# Recognition of an FHA domain-containing protein by a helical minibinder

The target was an FHA domain-containing protein from Pseudomonadota, or possibly one domain of it: MALTDVQKADVDAPYIDGELIPVPAAAGELIPAGTIVCINADGLAVGGQVAPDLVYAGRAEERADNTGGGNGDIPVLVRRHKAFRWANDGTVTQAALGKRIFILDNRTLTNAAGIDDTTHSPSGVVVMLASDGVWTE

The starting design was a 78-residue minibinder: GMFDRFRRMMMDLVNRRLYRYDDDDDDYDDRRAYYIRRQAEIMIRMMERYDQRHRGNEARFRRVSRRYIRVFERILDQ

Folding the sequences together gives this model.
């Protein structure tokens, strides 16, 4: 397909260098520091869990305790643009490198047979498999 | 009102941070400033929507807005 004159032009698609973003917590959520944070369909932060349709957001920079609160009563500070280590449930092998696998809980990933995106939500991309866990971005 | 005070506090934090001394890298300074302004805008919008949902609850607004400011200060410090 031939490019139009506009499409041939360079563009400055701006970027930002900041690693921390705030995401409003879902009502009743407790998100411990250092755990997996996801964004649900309403744009609210929930902990990593077995559920479909969550969007991996990053790692909680600090504890966010919304257990007595409503939606958005506290922002969750989410760090991204880093490789983070999560627990391996024993099913994640080197074959997962470069792939997204699945969130099993707020600190554990799985690649067990039969799991897919109809029941679980994708993780970050696996960048390193080590004896101490699974590192994702 | 209370939201207007929150917005002014956020913008004051932005302005004070952008007067911070010294990065010789012009591209870094511009990108950092852009990031800070956008994060402030996002948090101001989050708090605006919160205020609309909980109109008239001044004590709750004060408590929640303090949490938002604290989180923004963490963003500023990275």
């Amino acid at each position: 397909m031939a490019l139009t004159d506009v499409q041939k032009a360079d563009v400055d698609a701006p970027y930002i260098d900041g690693e921390l973003i705030p995401v409003p917590a879902a009502a009743g959520e407790l998100i411990p520091a250092g755990t997996i944070v996801c964004i649900n369909a309403d744009g609210l932060a929930v902990g990593g869990q077995v559920a479909p349709d969550l969007v991996y957001a990053g790692r909680a920079e600090e504890r966010a305790d919304n257990t007595g609160g409503g939606n958005g009563d506290i922002p969750v500070l989410v760090r991204r643009h880093k490789a983070f280590r999560w627990a391996n449930d024993g099913t994640v092998t080197q074959a997962a490198l470069g792939k997204r696998i699945f969130i099993l809980d707020n600190r554990t990933l799985t690649n067990a047979a039969g799991i897919d995106d109809t029941t679980h939500s994708p993780s970050g991309v696996v960048v390193m498999l080590a004896s101490d866990g699974v590192w994702t971005e | 009102g209370m939201f207007d005070r929150f917005r002014r506090m956020m913008m004051d934090l932005v302005n004070r941070r952008l007067y911070r001394y010294d990065d010789d890298d012009d591209d870094y300074d511009d990108r950092r400033a852009y990031y800070i302004r956008r994060q402030a805008e996002i948090m101001i919008r989050m708090m605006e929507r919160y205020d609309q949902r909980h109109r008239g609850n001044e004590a709750r607004f004060r408590r929640v807005s303090r949490r938002y400011i604290r989180v923004f200060e963490r963003i500023l410090d990275q």

The site combined target strands, bearing L20, P22, P24, P75 and L77, with loops rich in acidic residues and glycine. The binder's second helix stretched from target Y15 and I16, past P22 and P24, to D73. Its third helix ran back over target I74, P75 and L77, bringing the end of the chain to L20.

All structures and binding effects described here were predicted by computation, and none was measured. Each candidate was made from, and compared with, the best design so far, called the incumbent.

## Y35->L, Y50->P and V64->P

Together, Y35->L, Y50->P and V64->P gave a large predicted loss. Binder Y35 had rested on target I16 and G18 and hydrogen-bonded to the L20 backbone, while binder Y50 and V64 had met target D73. The candidate could not be placed reliably. Proline lacks the amide hydrogen that a helix needs, so disruption of both contacting helices was a plausible cause.

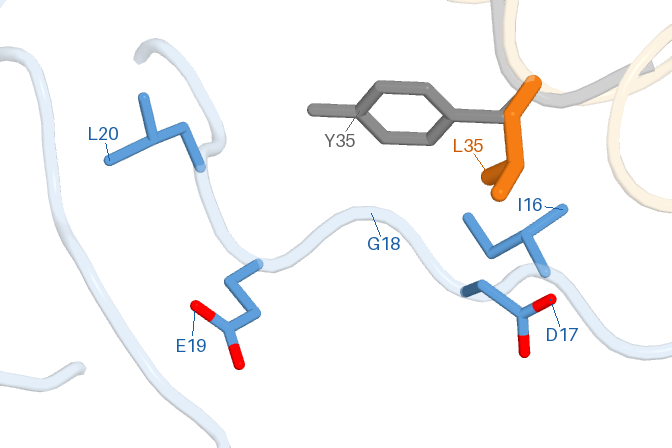
Y35->L overlaid on the incumbent's pose near target I16, G18 and L20, with the old side chain gray, the new one orange and target residues blue. Throughout, dashed lines are the polar contacts of just the one model drawn; the description keeps to bonds found in a majority of the models.

## R31->E, Y35->F and Y68->I

The changes R31->E, Y35->F and Y68->I were predicted to weaken binding. Binder position 31 lost its hydrogen bond to target Y15 and brought a negative charge near target D12. Binder F35 and I68 still touched target I16 and P75, respectively, but lacked the hydroxyls that had bonded to the target backbone. Repulsion and lost hydrogen bonds may both have contributed.

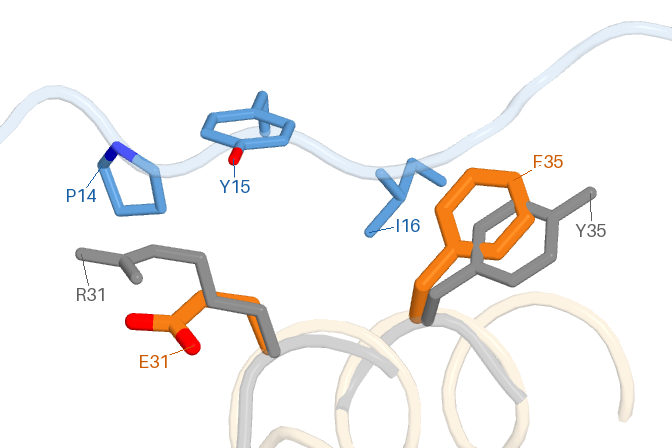
R31->E and Y35->F near target P14, Y15 and I16, with the old binder overlaid on the new pose.

## R31->I, Y35->D and R67->V

A large predicted loss followed R31->I, Y35->D and R67->V. The original side chains had hydrogen-bonded to target Y15 and the backbones of L20 and D73. No dependable complex emerged, perhaps because isoleucine and valine could not replace those bonds and aspartate suited the nonpolar target I16 poorly.

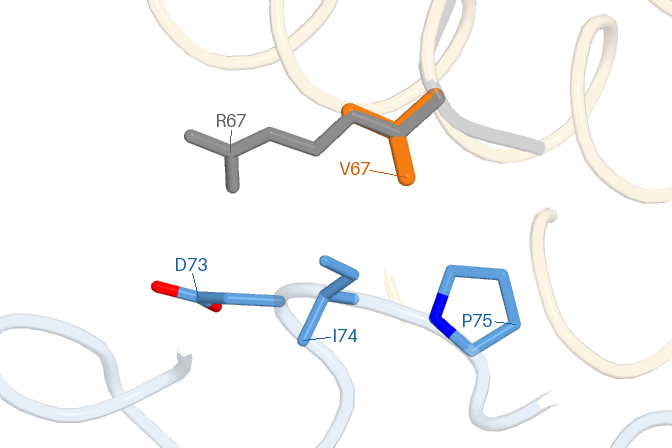
R67->V overlaid on the incumbent's pose beside target D73, I74 and P75.

## M43->L

The single change M43->L was predicted to strengthen binding. Methionine had lain against target P22, whereas leucine reached both P22 and P75, and binder M46 also gained contact with target P75. The branched side chain appeared to fit better between the nonpolar proline rings. This candidate became the incumbent.

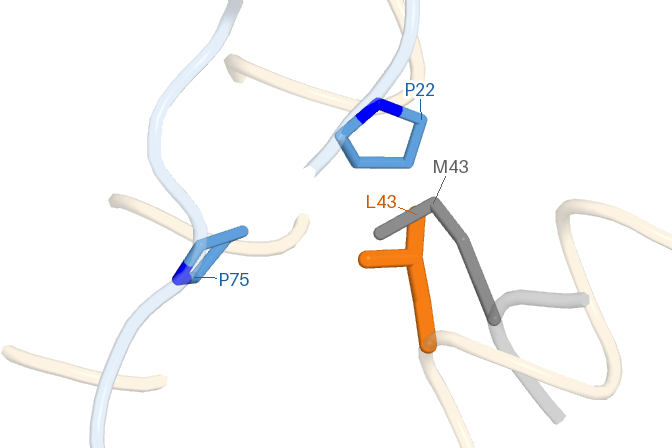
M43->L with target P22 and P75.

## Y35->F

Predicted binding stayed about level with Y35->F. The ring remained on target I16 without its hydrogen bond to the L20 backbone, and binder H54 gained packing against target D73. The hydroxyl thus seemed dispensable, but the incumbent was retained.

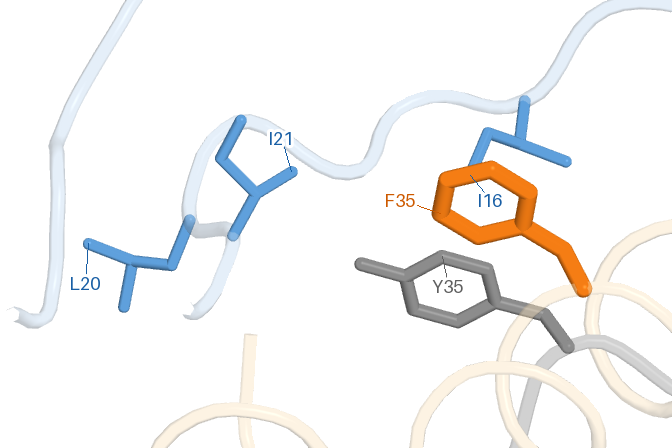
Y35->F beside target I16, L20 and I21.

## R31->Y, L43->R and H54->N

Combining R31->Y, L43->R and H54->N was predicted to weaken binding greatly. Binder R31 had formed a salt bridge with target D12, L43 had covered target P22 and P75, and H54 had hydrogen-bonded to target D73. The candidate had no well-defined pose. A charge forced between the prolines was a likely problem, although that change was not isolated.

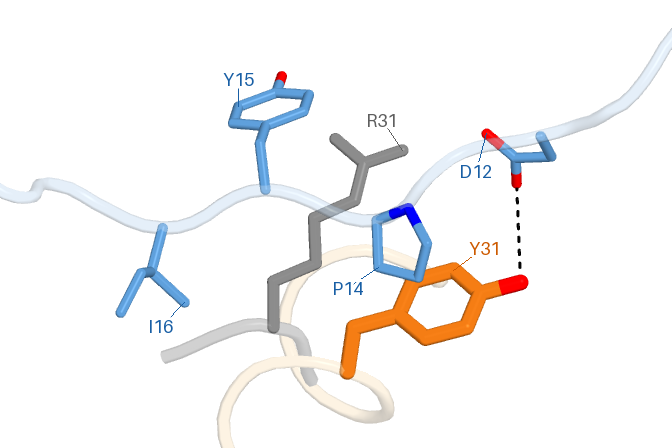
R31->Y near target D12, P14, Y15 and I16.

## R60->N

The change R60->N made little predicted difference and was not kept. Arginine had hydrogen-bonded to the backbone of target G68, while asparagine found no lasting partner. Binder Y35 also lost its bond to target L20, and binder R31 gained contact with target P14. The link to the glycine-rich loop probably contributed little.

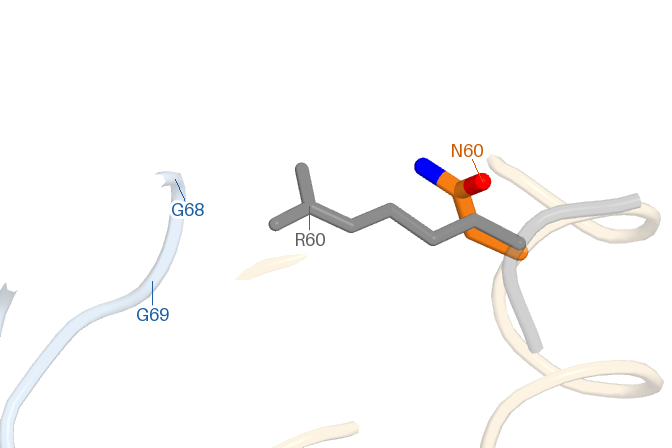
R60->N near target G68 and G69.

## R31->K, Y35->I and I75->K

With R31->K, Y35->I and I75->K, the predicted loss was large. Binder R31 had paired with target D12, Y35 had engaged target I16 and L20, and I75 had sat on target P22 and L77. No reliable arrangement was found. Burying lysine on that last, nonpolar patch would be costly, though the other changes may have shared the blame.

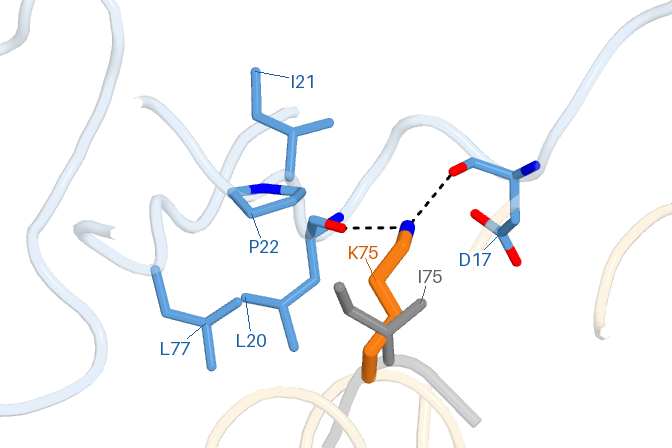
I75->K among target L20, P22 and L77.

## Y68->K

On its own, Y68->K was predicted to weaken binding sharply. The tyrosine had lain across target D73, I74 and P75 and hydrogen-bonded to the D73 backbone. With lysine, the binder could not be confidently positioned. Despite the nearby acidic side chain, a flexible cation apparently could not replace a broad ring and its hydroxyl.

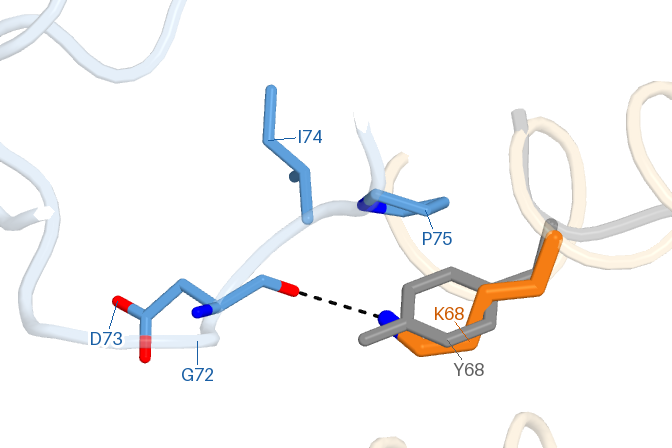
Y68->K beside target G72, D73, I74 and P75.

## R31->F

Neither a clear gain nor a clear loss was predicted for R31->F. The salt bridge to target D12 gave way to ring contacts with D12, P14 and Y15. Elsewhere, binder Y28 engaged target I16 and D17, while binder R74 lost its bridge to target E62. These exchanges seemed to cancel, and R31 stayed.

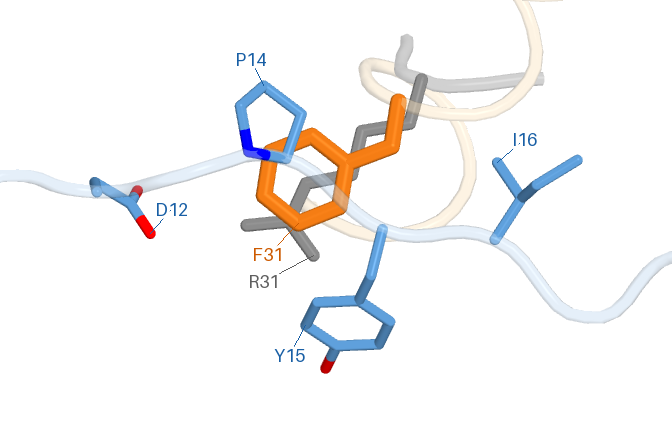
R31->F with target D12, P14, Y15 and I16.

## L43->D, R70->F and V71->K

The candidate carrying L43->D, R70->F and V71->K showed a large predicted loss. Binder L43 and V71 had both touched target P75, and binder R70 had paired with target E62. No trustworthy pose remained, plausibly because charges now faced a nonpolar surface while an acidic residue lost a partner.

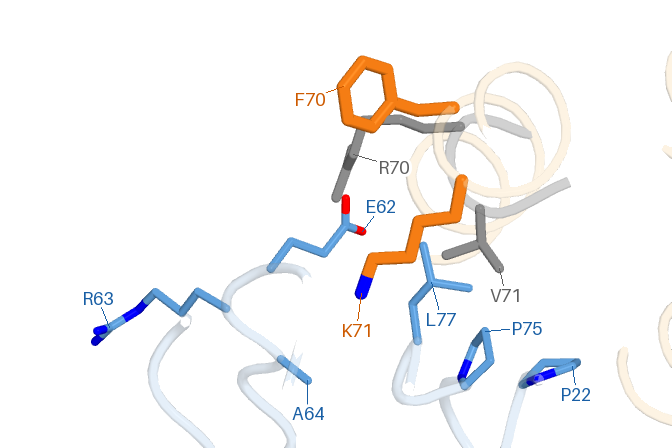
V71->K and R70->F overlaid on the incumbent's pose near target E62, P75 and L77.

## Q78->D

At the binder's C-terminus, Q78->D produced a predicted gain. Glutamine had hydrogen-bonded to the backbones of target E19 and L20. Aspartate stayed against L20 and formed a salt bridge with target R79, despite approaching the like charge of E19. Binder Y34, Y35 and V71 also gained packing, while Q39 and R60 lost contacts. The new charge pair and packing may have outweighed the costs, and D78 was carried forward with L43.

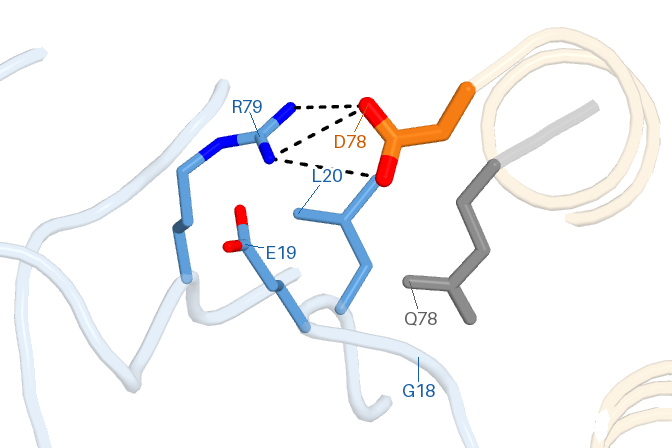
Q78->D near target G18, E19, L20 and R79.

## R67->M

The change R67->M left predicted binding essentially unaltered. Methionine preserved contact with target I74 but gave up the hydrogen bond to the backbone of target R63. A salt bridge gained between binder R70 and target E62 may have compensated. The incumbent stood.

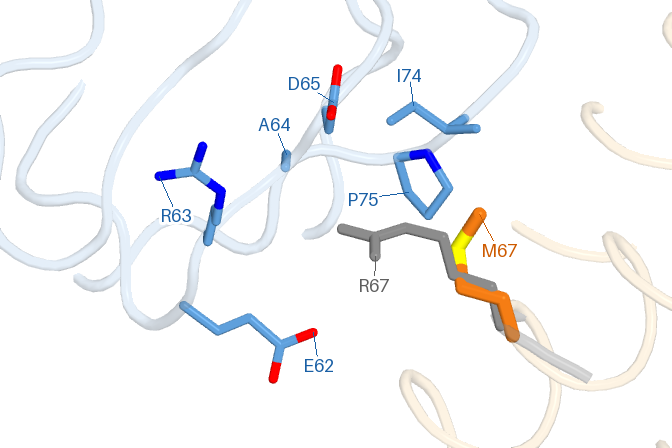
R67->M near target R63, A64, I74 and P75.

## Y35->F, Y50->N and R53->K

Made together, Y35->F, Y50->N and R53->K were predicted to weaken binding severely. Binder Y35 had by now spread over target I16, D17, G18 and L20, bonding to the L20 backbone, whereas F35 touched only I16. Binder Y34 and V71 also lost packing. Yet binder N50 still met target D73, adding a backbone hydrogen bond, and K53 preserved arginine's interactions. Since Y35->F alone had been neutral in an earlier incumbent, the contacts did not fully explain the size of the loss.

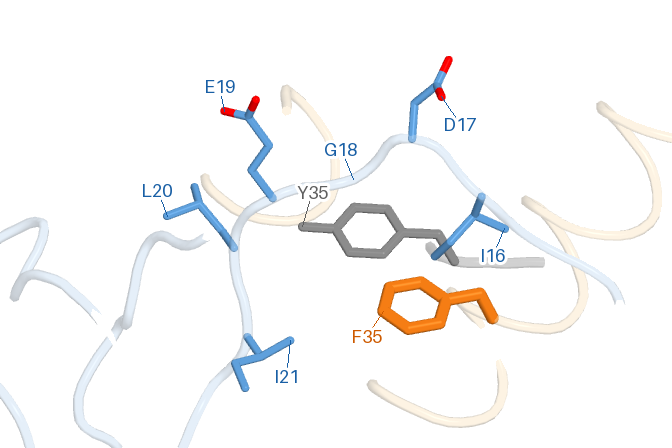
Y35->F alongside target I16 through I21.

## R53->M

The prediction for R53->M was roughly neutral. Arginine's salt bridge to target D73 and hydrogen bond to the N71 backbone vanished, and methionine made no persistent contact. Binder R49 took over the bond to target N71, possibly cushioning the removal. The change was not adopted.

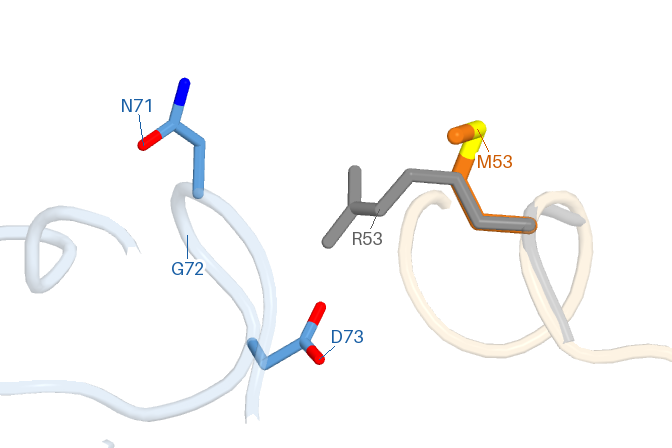
R53->M near target N71, G72 and D73.

## R53->N

With R53->N, predicted binding hardly moved. The same interactions with target N71 and D73 disappeared, this time with no replacement elsewhere. This suggested that they were worth little, as is common for polar contacts that compete with water. The incumbent kept R53.

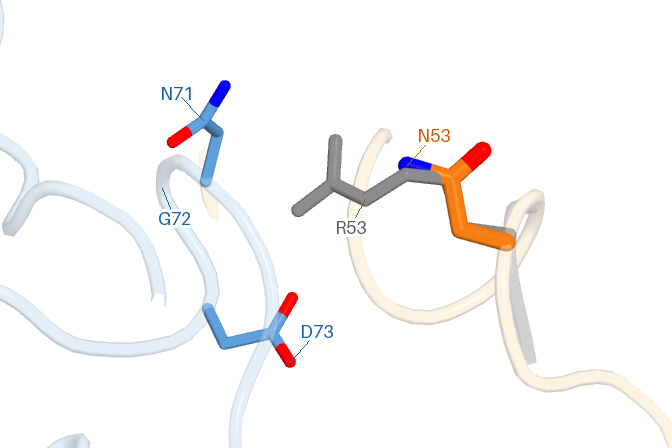
R53->N near target N71, G72 and D73.

## L18->V, Y50->N and R67->H

The combination of L18->V, Y50->N and R67->H brought a predicted gain. Binder H67 kept arginine's contact with target I74, added A64 and P75, and hydrogen-bonded to the backbone of target P75 instead of R63. Binder N50 lay against target D73 as tyrosine had, and binder position 18, in the first helix, had no stable target contact before or after. Packing elsewhere was both gained and lost. A closer fit by the compact histidine ring was one explanation, but no change was isolated. All three were carried forward.

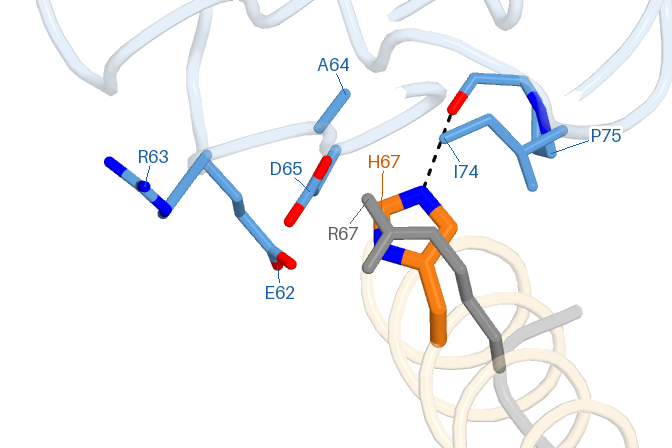
R67->H among target R63, A64, I74 and P75.

## R53->P

For R53->P, a large loss was predicted. Contacts with target G70, N71 and D73 disappeared and the binder shifted, parting its Q39 from target P22 and its M46 from target I74. Because methionine and asparagine had been tolerated here, distortion of the second helix was a likelier cause than the missing arginine.

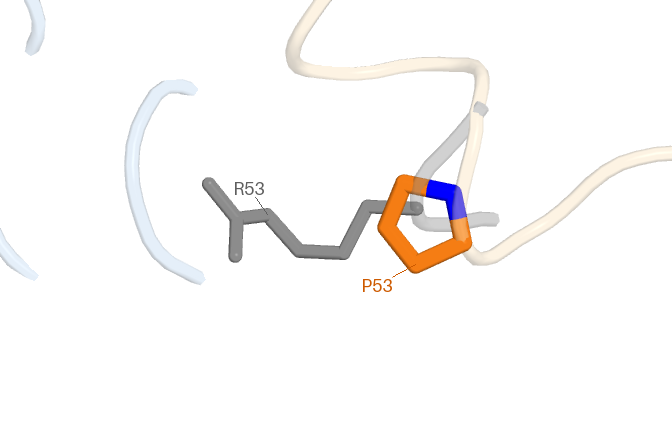
R53->P with the old binder overlaid on the new pose and no target residue near enough to draw.

## What the predictions favored

The best design carried L18->V, M43->L, Y50->N, R67->H and Q78->D, for a large predicted gain over the start and a confidently modelled interface: GMFDRFRRMMMDLVNRRVYRYDDDDDDYDDRRAYYIRRQAEILIRMMERNDQRHRGNEARFRRVSRHYIRVFERILDD

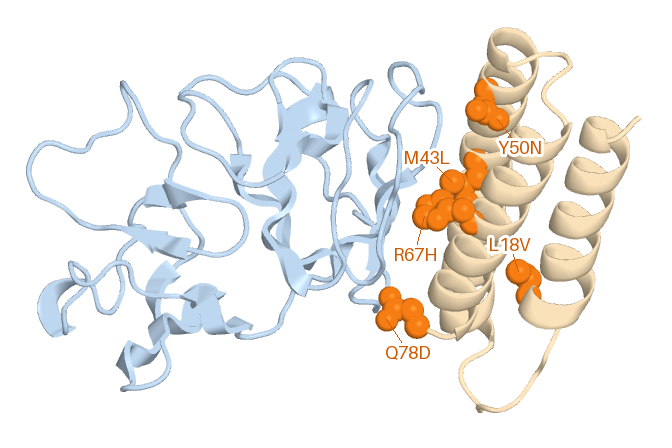
The final complex, with the target pale blue, the binder pale orange and the side chains that differ from the start as orange spheres.

The predictions favored nonpolar cover for target P22, P24, I74, P75 and L77, supplied by binder L43, M46, Y68, V71 and I75. The clearest evidence came from single changes, in which leucine surpassed methionine at binder position 43 and tyrosine far surpassed lysine at 68. Histidine at 67 extended this cover, though its support came only from a combination.

At the rim, aspartate was preferred to glutamine at binder position 78. Its bridge to target R79 was absent from the final model, where it bonded to the E19 and L20 backbones, so the reason remained uncertain. Tyrosine was the safest choice at binder position 35, against target I16, and binder R70 and R74 offered positive charge to target E61 and E62. Binder positions 31, 53 and 60 each gave up arginine at little predicted cost.

The predictions argued against proline within the contacting helices and against charged side chains facing the nonpolar patch. Every candidate with a charge at binder position 35, 43, 68, 71 or 75 suffered a large predicted loss, although only at 68 was that change tested alone.